# Editing a nanobody against a Streptomyces DUF4097 protein

Target, a DUF4097 family beta strand repeat-containing protein from Streptomyces (possibly a single domain): MNVEVLVPRTVAVDLRTSGGDVTETFTVTPDRAEGRTSGGDVKIHVPRDSYAVEASTSGGTRKVKVPTDDRSPHRITAHTQGGDVTVAS

Starting nanobody: QVQLQESGGGLVQAGGSLRLSCAASGSISSFHLMDWDRQAPGKQRELVATIYHSGSTYYADSVKGRFTISRDNAKNTVYLQMNSLKPEDTAVYYCNAKKADDDGKYTDYWGQGTQVTVSS

Backbone model:
Amino acid sequence: MNVEVLVPRTVAVDLRTSGGDVTETFTVTPDRAEGRTSGGDVKIHVPRDSYAVEASTSGGTRKVKVPTDDRSPHRITAHTQGGDVTVAS
Amino acid sequence: QVQLQESGGGLVQAGGSLRLSCAASGSISSFHLMDWDRQAPGKQRELVATIYHSGSTYYADSVKGRFTISRDNAKNTVYLQMNSLKPEDTAVYYCNAKKADDDGKYTDYWGQGTQVTVSS
Repeated sequence: MNVEVLVPRTVAVDLRTSGGDVTETFTVTPDRAEGRTSGGDVKIHVPRDSYAVEASTSGGTRKVKVPTDDRSPHRITAHTQGGDVTVAS
Repeated sequence: QVQLQESGGGLVQAGGSLRLSCAASGSISSFHLMDWDRQAPGKQRELVATIYHSGSTYYADSVKGRFTISRDNAKNTVYLQMNSLKPEDTAVYYCNAKKADDDGKYTDYWGQGTQVTVSS
């Protein structure tokens, strides 16, 4: 089961599945975006800004294509075990 | 090609205030973030304040509550309001802007710096 969210304005979003994909798409820079699954992909799309990113996968590819700054108040967390993790704008 | 020019530095007594300006030759809304850094004689350059594209800010602990970074996108200018100045704030202050490409890699643009001297 896949979960997808289009988020026009939010302070924080946390989406989790066990076997499906997580897709989060933001139209306004979030304070916190969190996506987790075990078997699927995590895809997080964010507006143009700089982010503090924590992204990992055990079995797939990690692709972080947003500029990062560990001091940024805009935090992205993306984790899976079996799938890919993509963070892009 | 973006050029940054700082202004507003000078000599001020402890407890006083100054406002620094950083004028950009192009649109500042195109940058991912802009910083004020400073460098005192014999010390390494240190970050003072950041303003992100969203308008969110970050401050070094040594200046929190005393300094405020802000911007005016219409004037392509970033400001640093410095209040309650201390002799320890004496330094050359530099404006920096960062723009990232599609892969998230930064290019930096630096100003030439403006001297701030705080006398006791």

The site consists mostly of target loops, around T29, R48–S50 and K65–P73, together with strand residues V64 and H74. The binder meets it with all three complementarity-determining regions (CDRs) and some framework. Numbering is sequential along each chain and follows no antibody scheme.

Every structure and binding outcome here is computed rather than measured. Each variant is built from, and compared with, the incumbent, the best design so far. All edits are in the binder.

## H32D/Y52T

After H32D/Y52T, the binder shows a large predicted loss in affinity relative to the starting design. In CDR1, H32 rests against target R48, D49 and P67. In CDR2, Y52 lies against target S50, D69, S72 and P73 and hydrogen-bonds to D69. The variant has no reliable pose. Both edits remove a ring, but their effects cannot be separated.

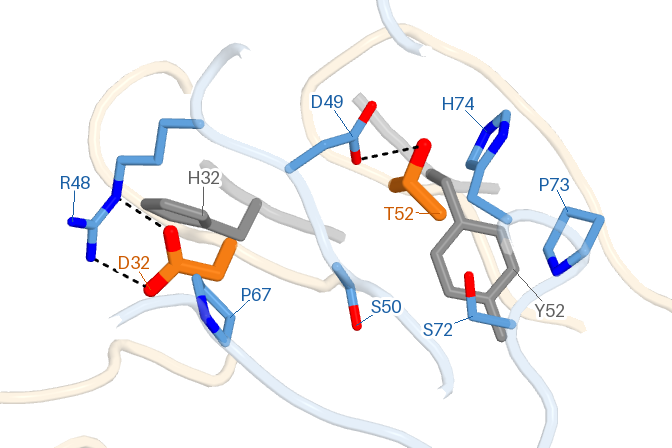
H32D/Y52T near target R48, D49, P67 and P73, with old side chains gray, new ones orange and target residues blue. Each close-up shows one of several predicted models, with close polar atoms joined by dashes; the text counts only contacts that most of the models share.

## H32T

Due to H32T, the modelled interaction is undermined. Again no dependable pose emerges. The short, branched threonine probably cannot cover target D49 and P67 as the flat histidine ring does. The starting design remains the incumbent.

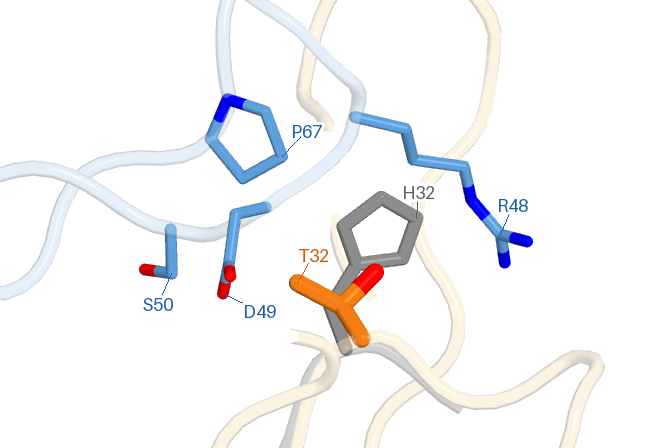
H32T with target R48, D49, S50 and P67.

## L33Q

For L33Q, the predicted binding verdict is favorable. Leucine at this CDR1 position only grazes target S50 and D69, whereas glutamine hydrogen-bonds to both. An amide can donate and accept hydrogen bonds, which plausibly suits this hydroxyl and carboxylate better than a hydrocarbon does.

Nearby, binder H53 trades a hydrogen bond to target R48 for packing. Binder S56 stops packing on target H74, and binder Y106 loses its bond to the target T68 backbone. L33Q is carried forward.

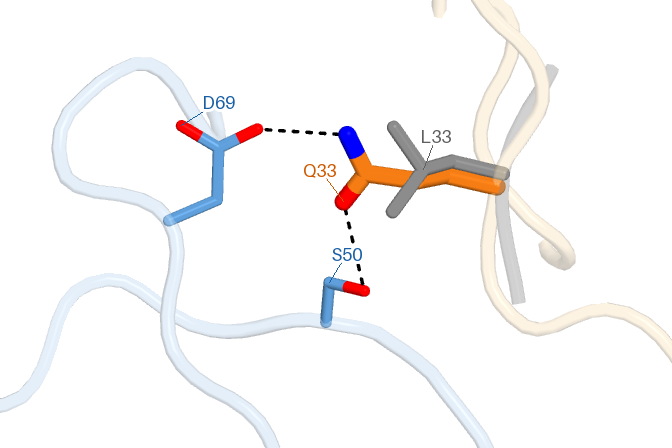
L33Q with target S50 and D69.

## S56L

For predicted binding, S56L is very harmful. The CDR2 serine hydrogen-bonds to target H74. Leucine packs against target P73 and H74 but has no polar group to keep that bond. Added nonpolar contact appears a poor substitute for the small hydroxyl, and the edit is dropped.

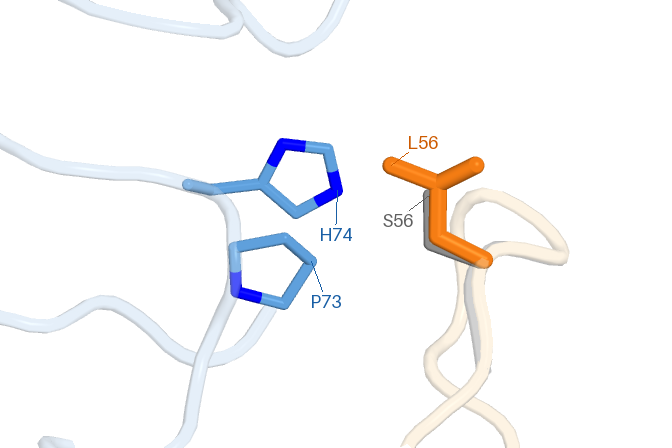
S56L with target P73 and H74.

## K99E/D103E/Y106E

Incorporating K99E/D103E/Y106E, all in CDR3, is expected to boost affinity. In the incumbent, D103 only brushes target V64 and K65. The longer E103 packs against K65 and forms a salt bridge with it. E106 keeps the tyrosine's contact with target P67 but not its hydrogen bond to target S50. Position 99 has no stable target contact before or after, and binder H32 stops packing on target R48.

Better reach to the lysine is a plausible explanation, although no edit is isolated. All three enter the incumbent.

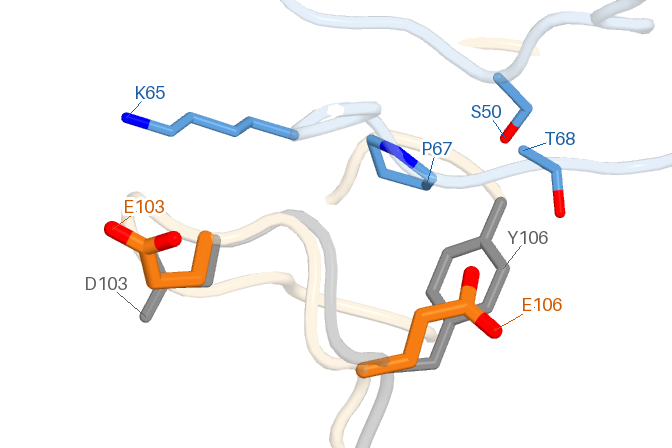
D103E and Y106E with target S50, K65, P67 and T68.

## F31W/S56T/D102S

As a result of F31W/S56T/D102S, predicted affinity is lost. In CDR1, position 31 stays marginal to target R48, as does CDR3 position 102 to target K65. T56 still packs on target P73 but loses the hydrogen bond to target H74, perhaps because branching reorients the hydroxyl. That echoes S56L, though the other edits may contribute. Binder S30 gains a backbone bond to target R48, yet the variant is set aside.

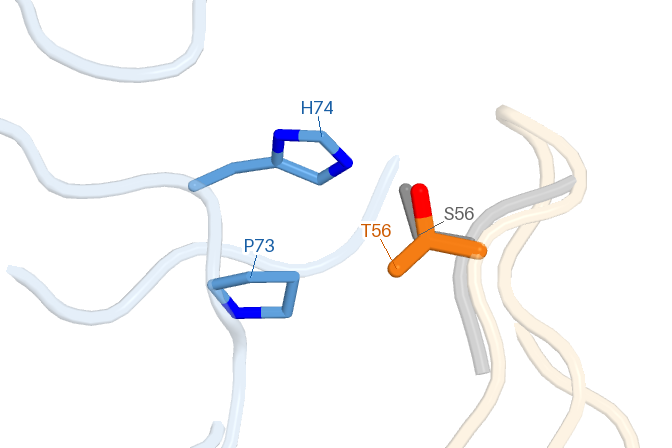
S56T with target P73 and H74.

## H32S/S56K/G104F

After H32S/S56K/G104F, the binder is predicted to fall far below the incumbent in affinity. S32 keeps contact with target D49 and P67 and adds a hydrogen bond to target S50. K56 forms a salt bridge with target D31 and packs on target P73 and H74, but the bond to H74 disappears.

In CDR3, F104 packs on target K65, which glycine hardly reached, while binder E103 loses its salt bridge there. The new contacts seem not to repay the polar ones they displace, and the incumbent stands.

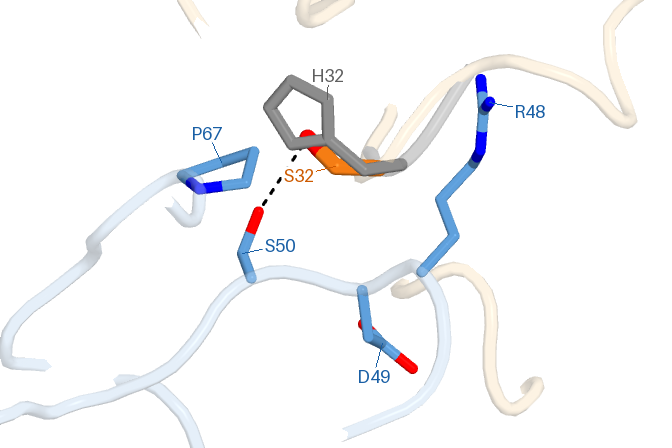
H32S with target R48, D49, S50 and P67.

## S29W/E103D/E106M

With S29W/E103D/E106M, the computed interaction is weakened. The backbone of CDR1 residue S29 hydrogen-bonds to target R48, whereas W29 makes only glancing contact. Shortening E103 to aspartate removes the salt bridge to target K65, consistent with a need for reach. M106 packs on target P67 as glutamate does. Either lost polar contact could explain the result, and none of the edits is kept.

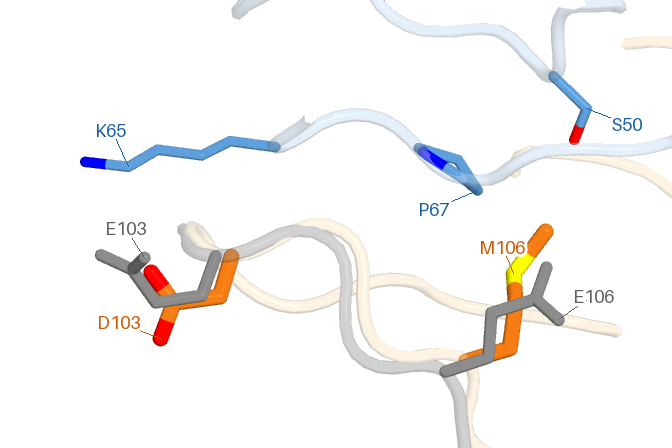
E103D and E106M with target S50, K65 and P67.

## Y52N/S54K

Looking at Y52N/S54K, the predicted verdict is strongly unfavorable. The variant cannot be placed with confidence. Asparagine lacks the broad face of Y52. Lysine replaces a small CDR2 serine that sits against target T29 and H74 and hydrogen-bonds to target D49 and H74. Lost packing and crowding are both possible causes, and the pair is discarded.

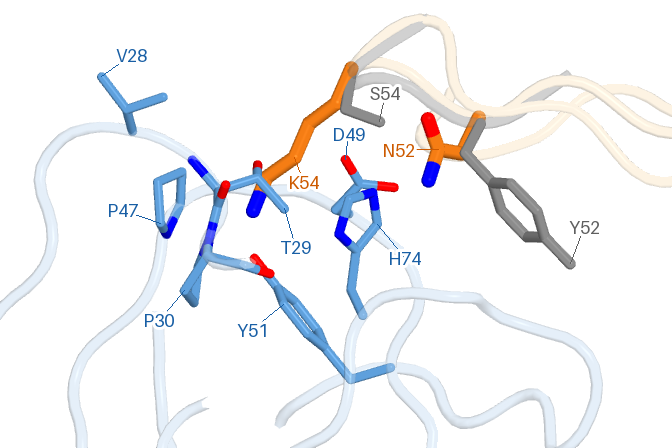
Y52N/S54K laid onto the earlier design's pose, with target T29, D49, Y51 and H74 among the residues drawn.

## S30V/H53K/G104L

S30V/H53K/G104L is harmful to modelled binding. V30 loses the serine's faint contact with target R48. In CDR2, H53 packs on target R48 and D49 and hydrogen-bonds to the R48 backbone; K53 retains only the bond from its own backbone to D49.

L104 packs along target K65, V66 and P67, but binder A100 leaves P67 and binder E103 again loses its salt bridge. Binder H32 gains hydrogen bonds to target S50. The losses in CDR2 or CDR3 may outweigh these gains, and the incumbent is unchanged.

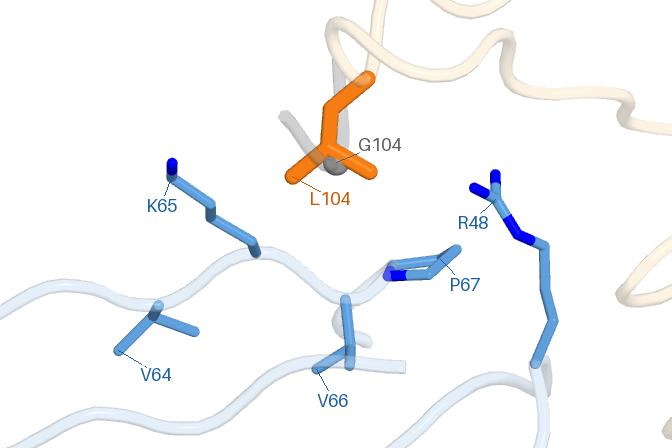
G104L with target R48, V64, K65, V66 and P67.

## Y52A/A100V

Incorporating Y52A/A100V is predicted to reduce affinity sharply. No credible pose remains. Alanine removes both the ring and the hydroxyl of Y52, while valine adds bulk where A100 of CDR3 meets target P67. The tyrosine is the likelier cause, given the earlier variants that replace it, but this pair cannot establish that. Neither edit is retained.

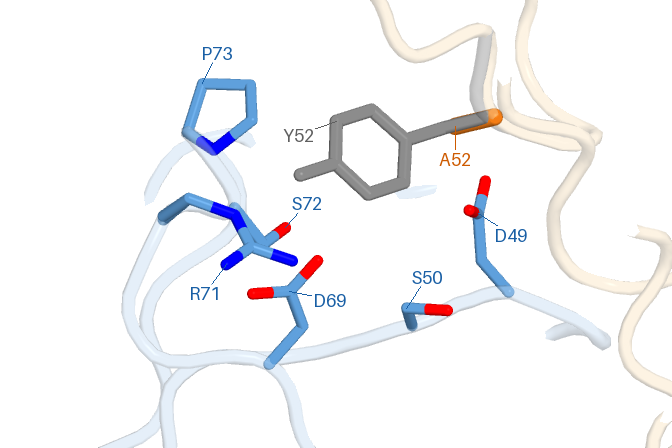
Y52A laid onto the earlier design's pose, with target D49, S50, D69, R71, S72 and P73.

## S29D/S30L

As a result of S29D/S30L, affinity is gained in the prediction. D29 preserves the backbone hydrogen bond to target R48 and adds a salt bridge to it. L30, like the serine before it, hardly meets R48. Pairing a carboxylate with the arginine is the most evident explanation, although the edits are not tested apart. Both are carried forward.

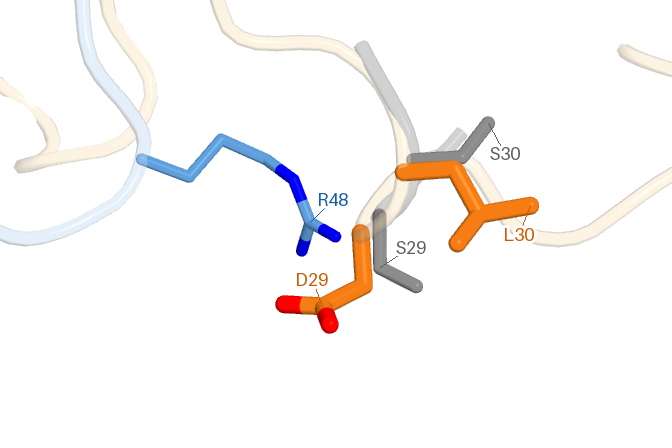
S29D/S30L with target R48.

## Y52S

After Y52S, the binder shows a large computed loss in affinity. Serine hydrogen-bonds to target D49 but gives up the tyrosine's packing on target S50, D69, S72 and P73, along with its bond to D69. Binder Y58 picks up contact with target S72 and P73.

The losses spread: binder Q33 no longer bonds to target D69, framework L47 leaves target R71, and binder S54 stops packing on target H74. This single edit suggests that the tyrosine both covers the target loop and steadies its neighbors. Y52 stays.

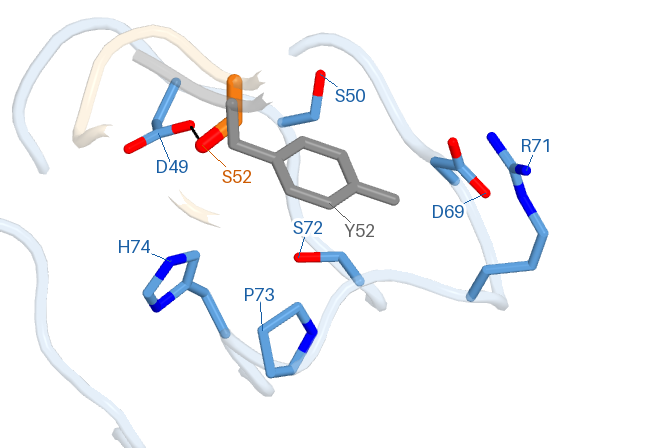
Y52S with target D49, S50, D69, S72 and P73 among the residues drawn.

## S54H/E103W/G104W

Due to S54H/E103W/G104W, the predicted interaction is severely undermined. The model finds no trustworthy pose. In the incumbent, S54 bonds to target D49 and H74, E103 pairs with target K65, and G104 now makes a backbone-to-backbone hydrogen bond with K65. Rings at these positions could disrupt any of those contacts, so no one edit can be blamed. All are dropped.

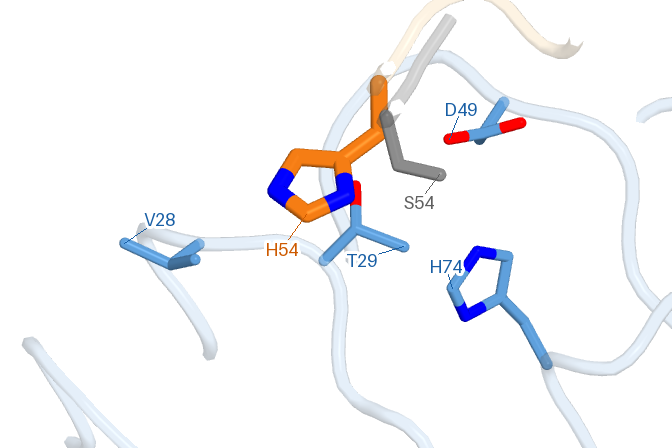
S54H with target V28, T29, D49 and H74.

## D102N/G104W

For D102N/G104W, the computed binding verdict is unfavorable. N102 loses the aspartate's slight contact with target K65. W104 packs on target K65 and P67 but forfeits glycine's backbone bond. Binder A100 and E106 leave P67, and the salt bridge from binder E103 breaks.

That bridge is lost in every variant with a bulky residue at 104 and a reliable pose. Glycine may let CDR3 lie close to the target, though it is never edited alone. The incumbent is retained.

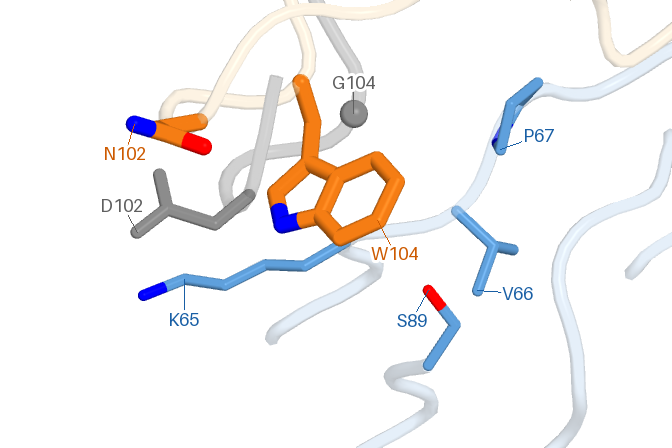
D102N/G104W with target K65, V66, P67 and S89.

## Y52N/S54Y

For predicted binding, Y52N/S54Y is highly detrimental. The pose is too uncertain to assign contacts. A tyrosine at 54 does not make up for the one removed at 52, and it may crowd the space that serine occupies beside target T29, D49 and H74. The pair is not adopted.

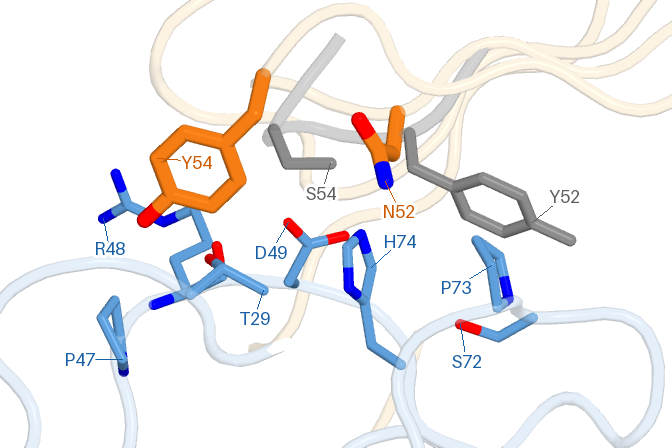
Y52N/S54Y laid onto the earlier design's pose, with target T29, D49, S72, P73 and H74 among the residues drawn.

## The final design

The best design combines S29D/S30L/L33Q/K99E/D103E/Y106E. Its predicted binding is far better than that of the start, and its interface is modelled with confidence.

Final sequence: QVQLQESGGGLVQAGGSLRLSCAASGSIDLFHQMDWDRQAPGKQRELVATIYHSGSTYYADSVKGRFTISRDNAKNTVYLQMNSLKPEDTAVYYCNAKEADDEGKETDYWGQGTQVTVSS

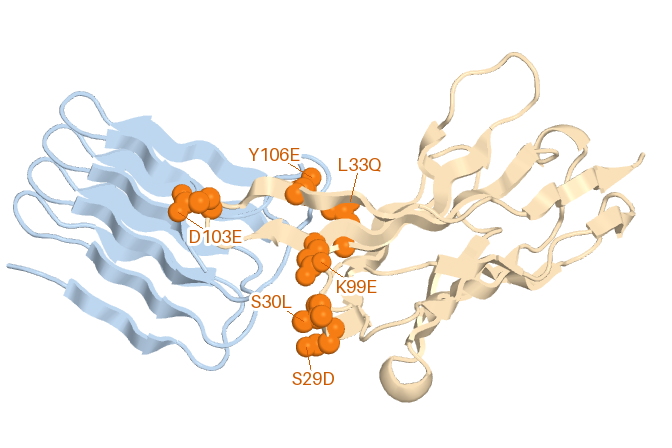
The whole final complex, with the target pale blue, the binder pale orange and side chains that differ from the start as orange spheres.

## What this target wants from a binder

The predictions favor a CDR2 built around tyrosine at 52, covering target S50, D69, S72 and P73 and hydrogen-bonding to D69. Beside it they favor serine at 56, bonded to target H74. In CDR1, they favor histidine at 32, against target D49 and P67, and glutamine at 33, bonded to target S50 and D69. Single edits support each of these choices.

Combined edits suggest placing acids within reach of the target's basic residues: aspartate at 29 for R48 and glutamate at 103 for K65. They also support keeping histidine at 53 against target R48 and D49, a small serine at 54, and glycine at 104. Binder A100 and E106 rest on target P67, and L47 and Y58 on target R71, but their individual value is unresolved, as is that of L30 and E99.

The predictions disfavor smaller residues at 32 or 52, shortening the acid at 103, and added bulk at 54, 56 or 104. At this polar site, extra packing that comes at the cost of an existing hydrogen bond or salt bridge repeatedly accompanies weaker predicted binding.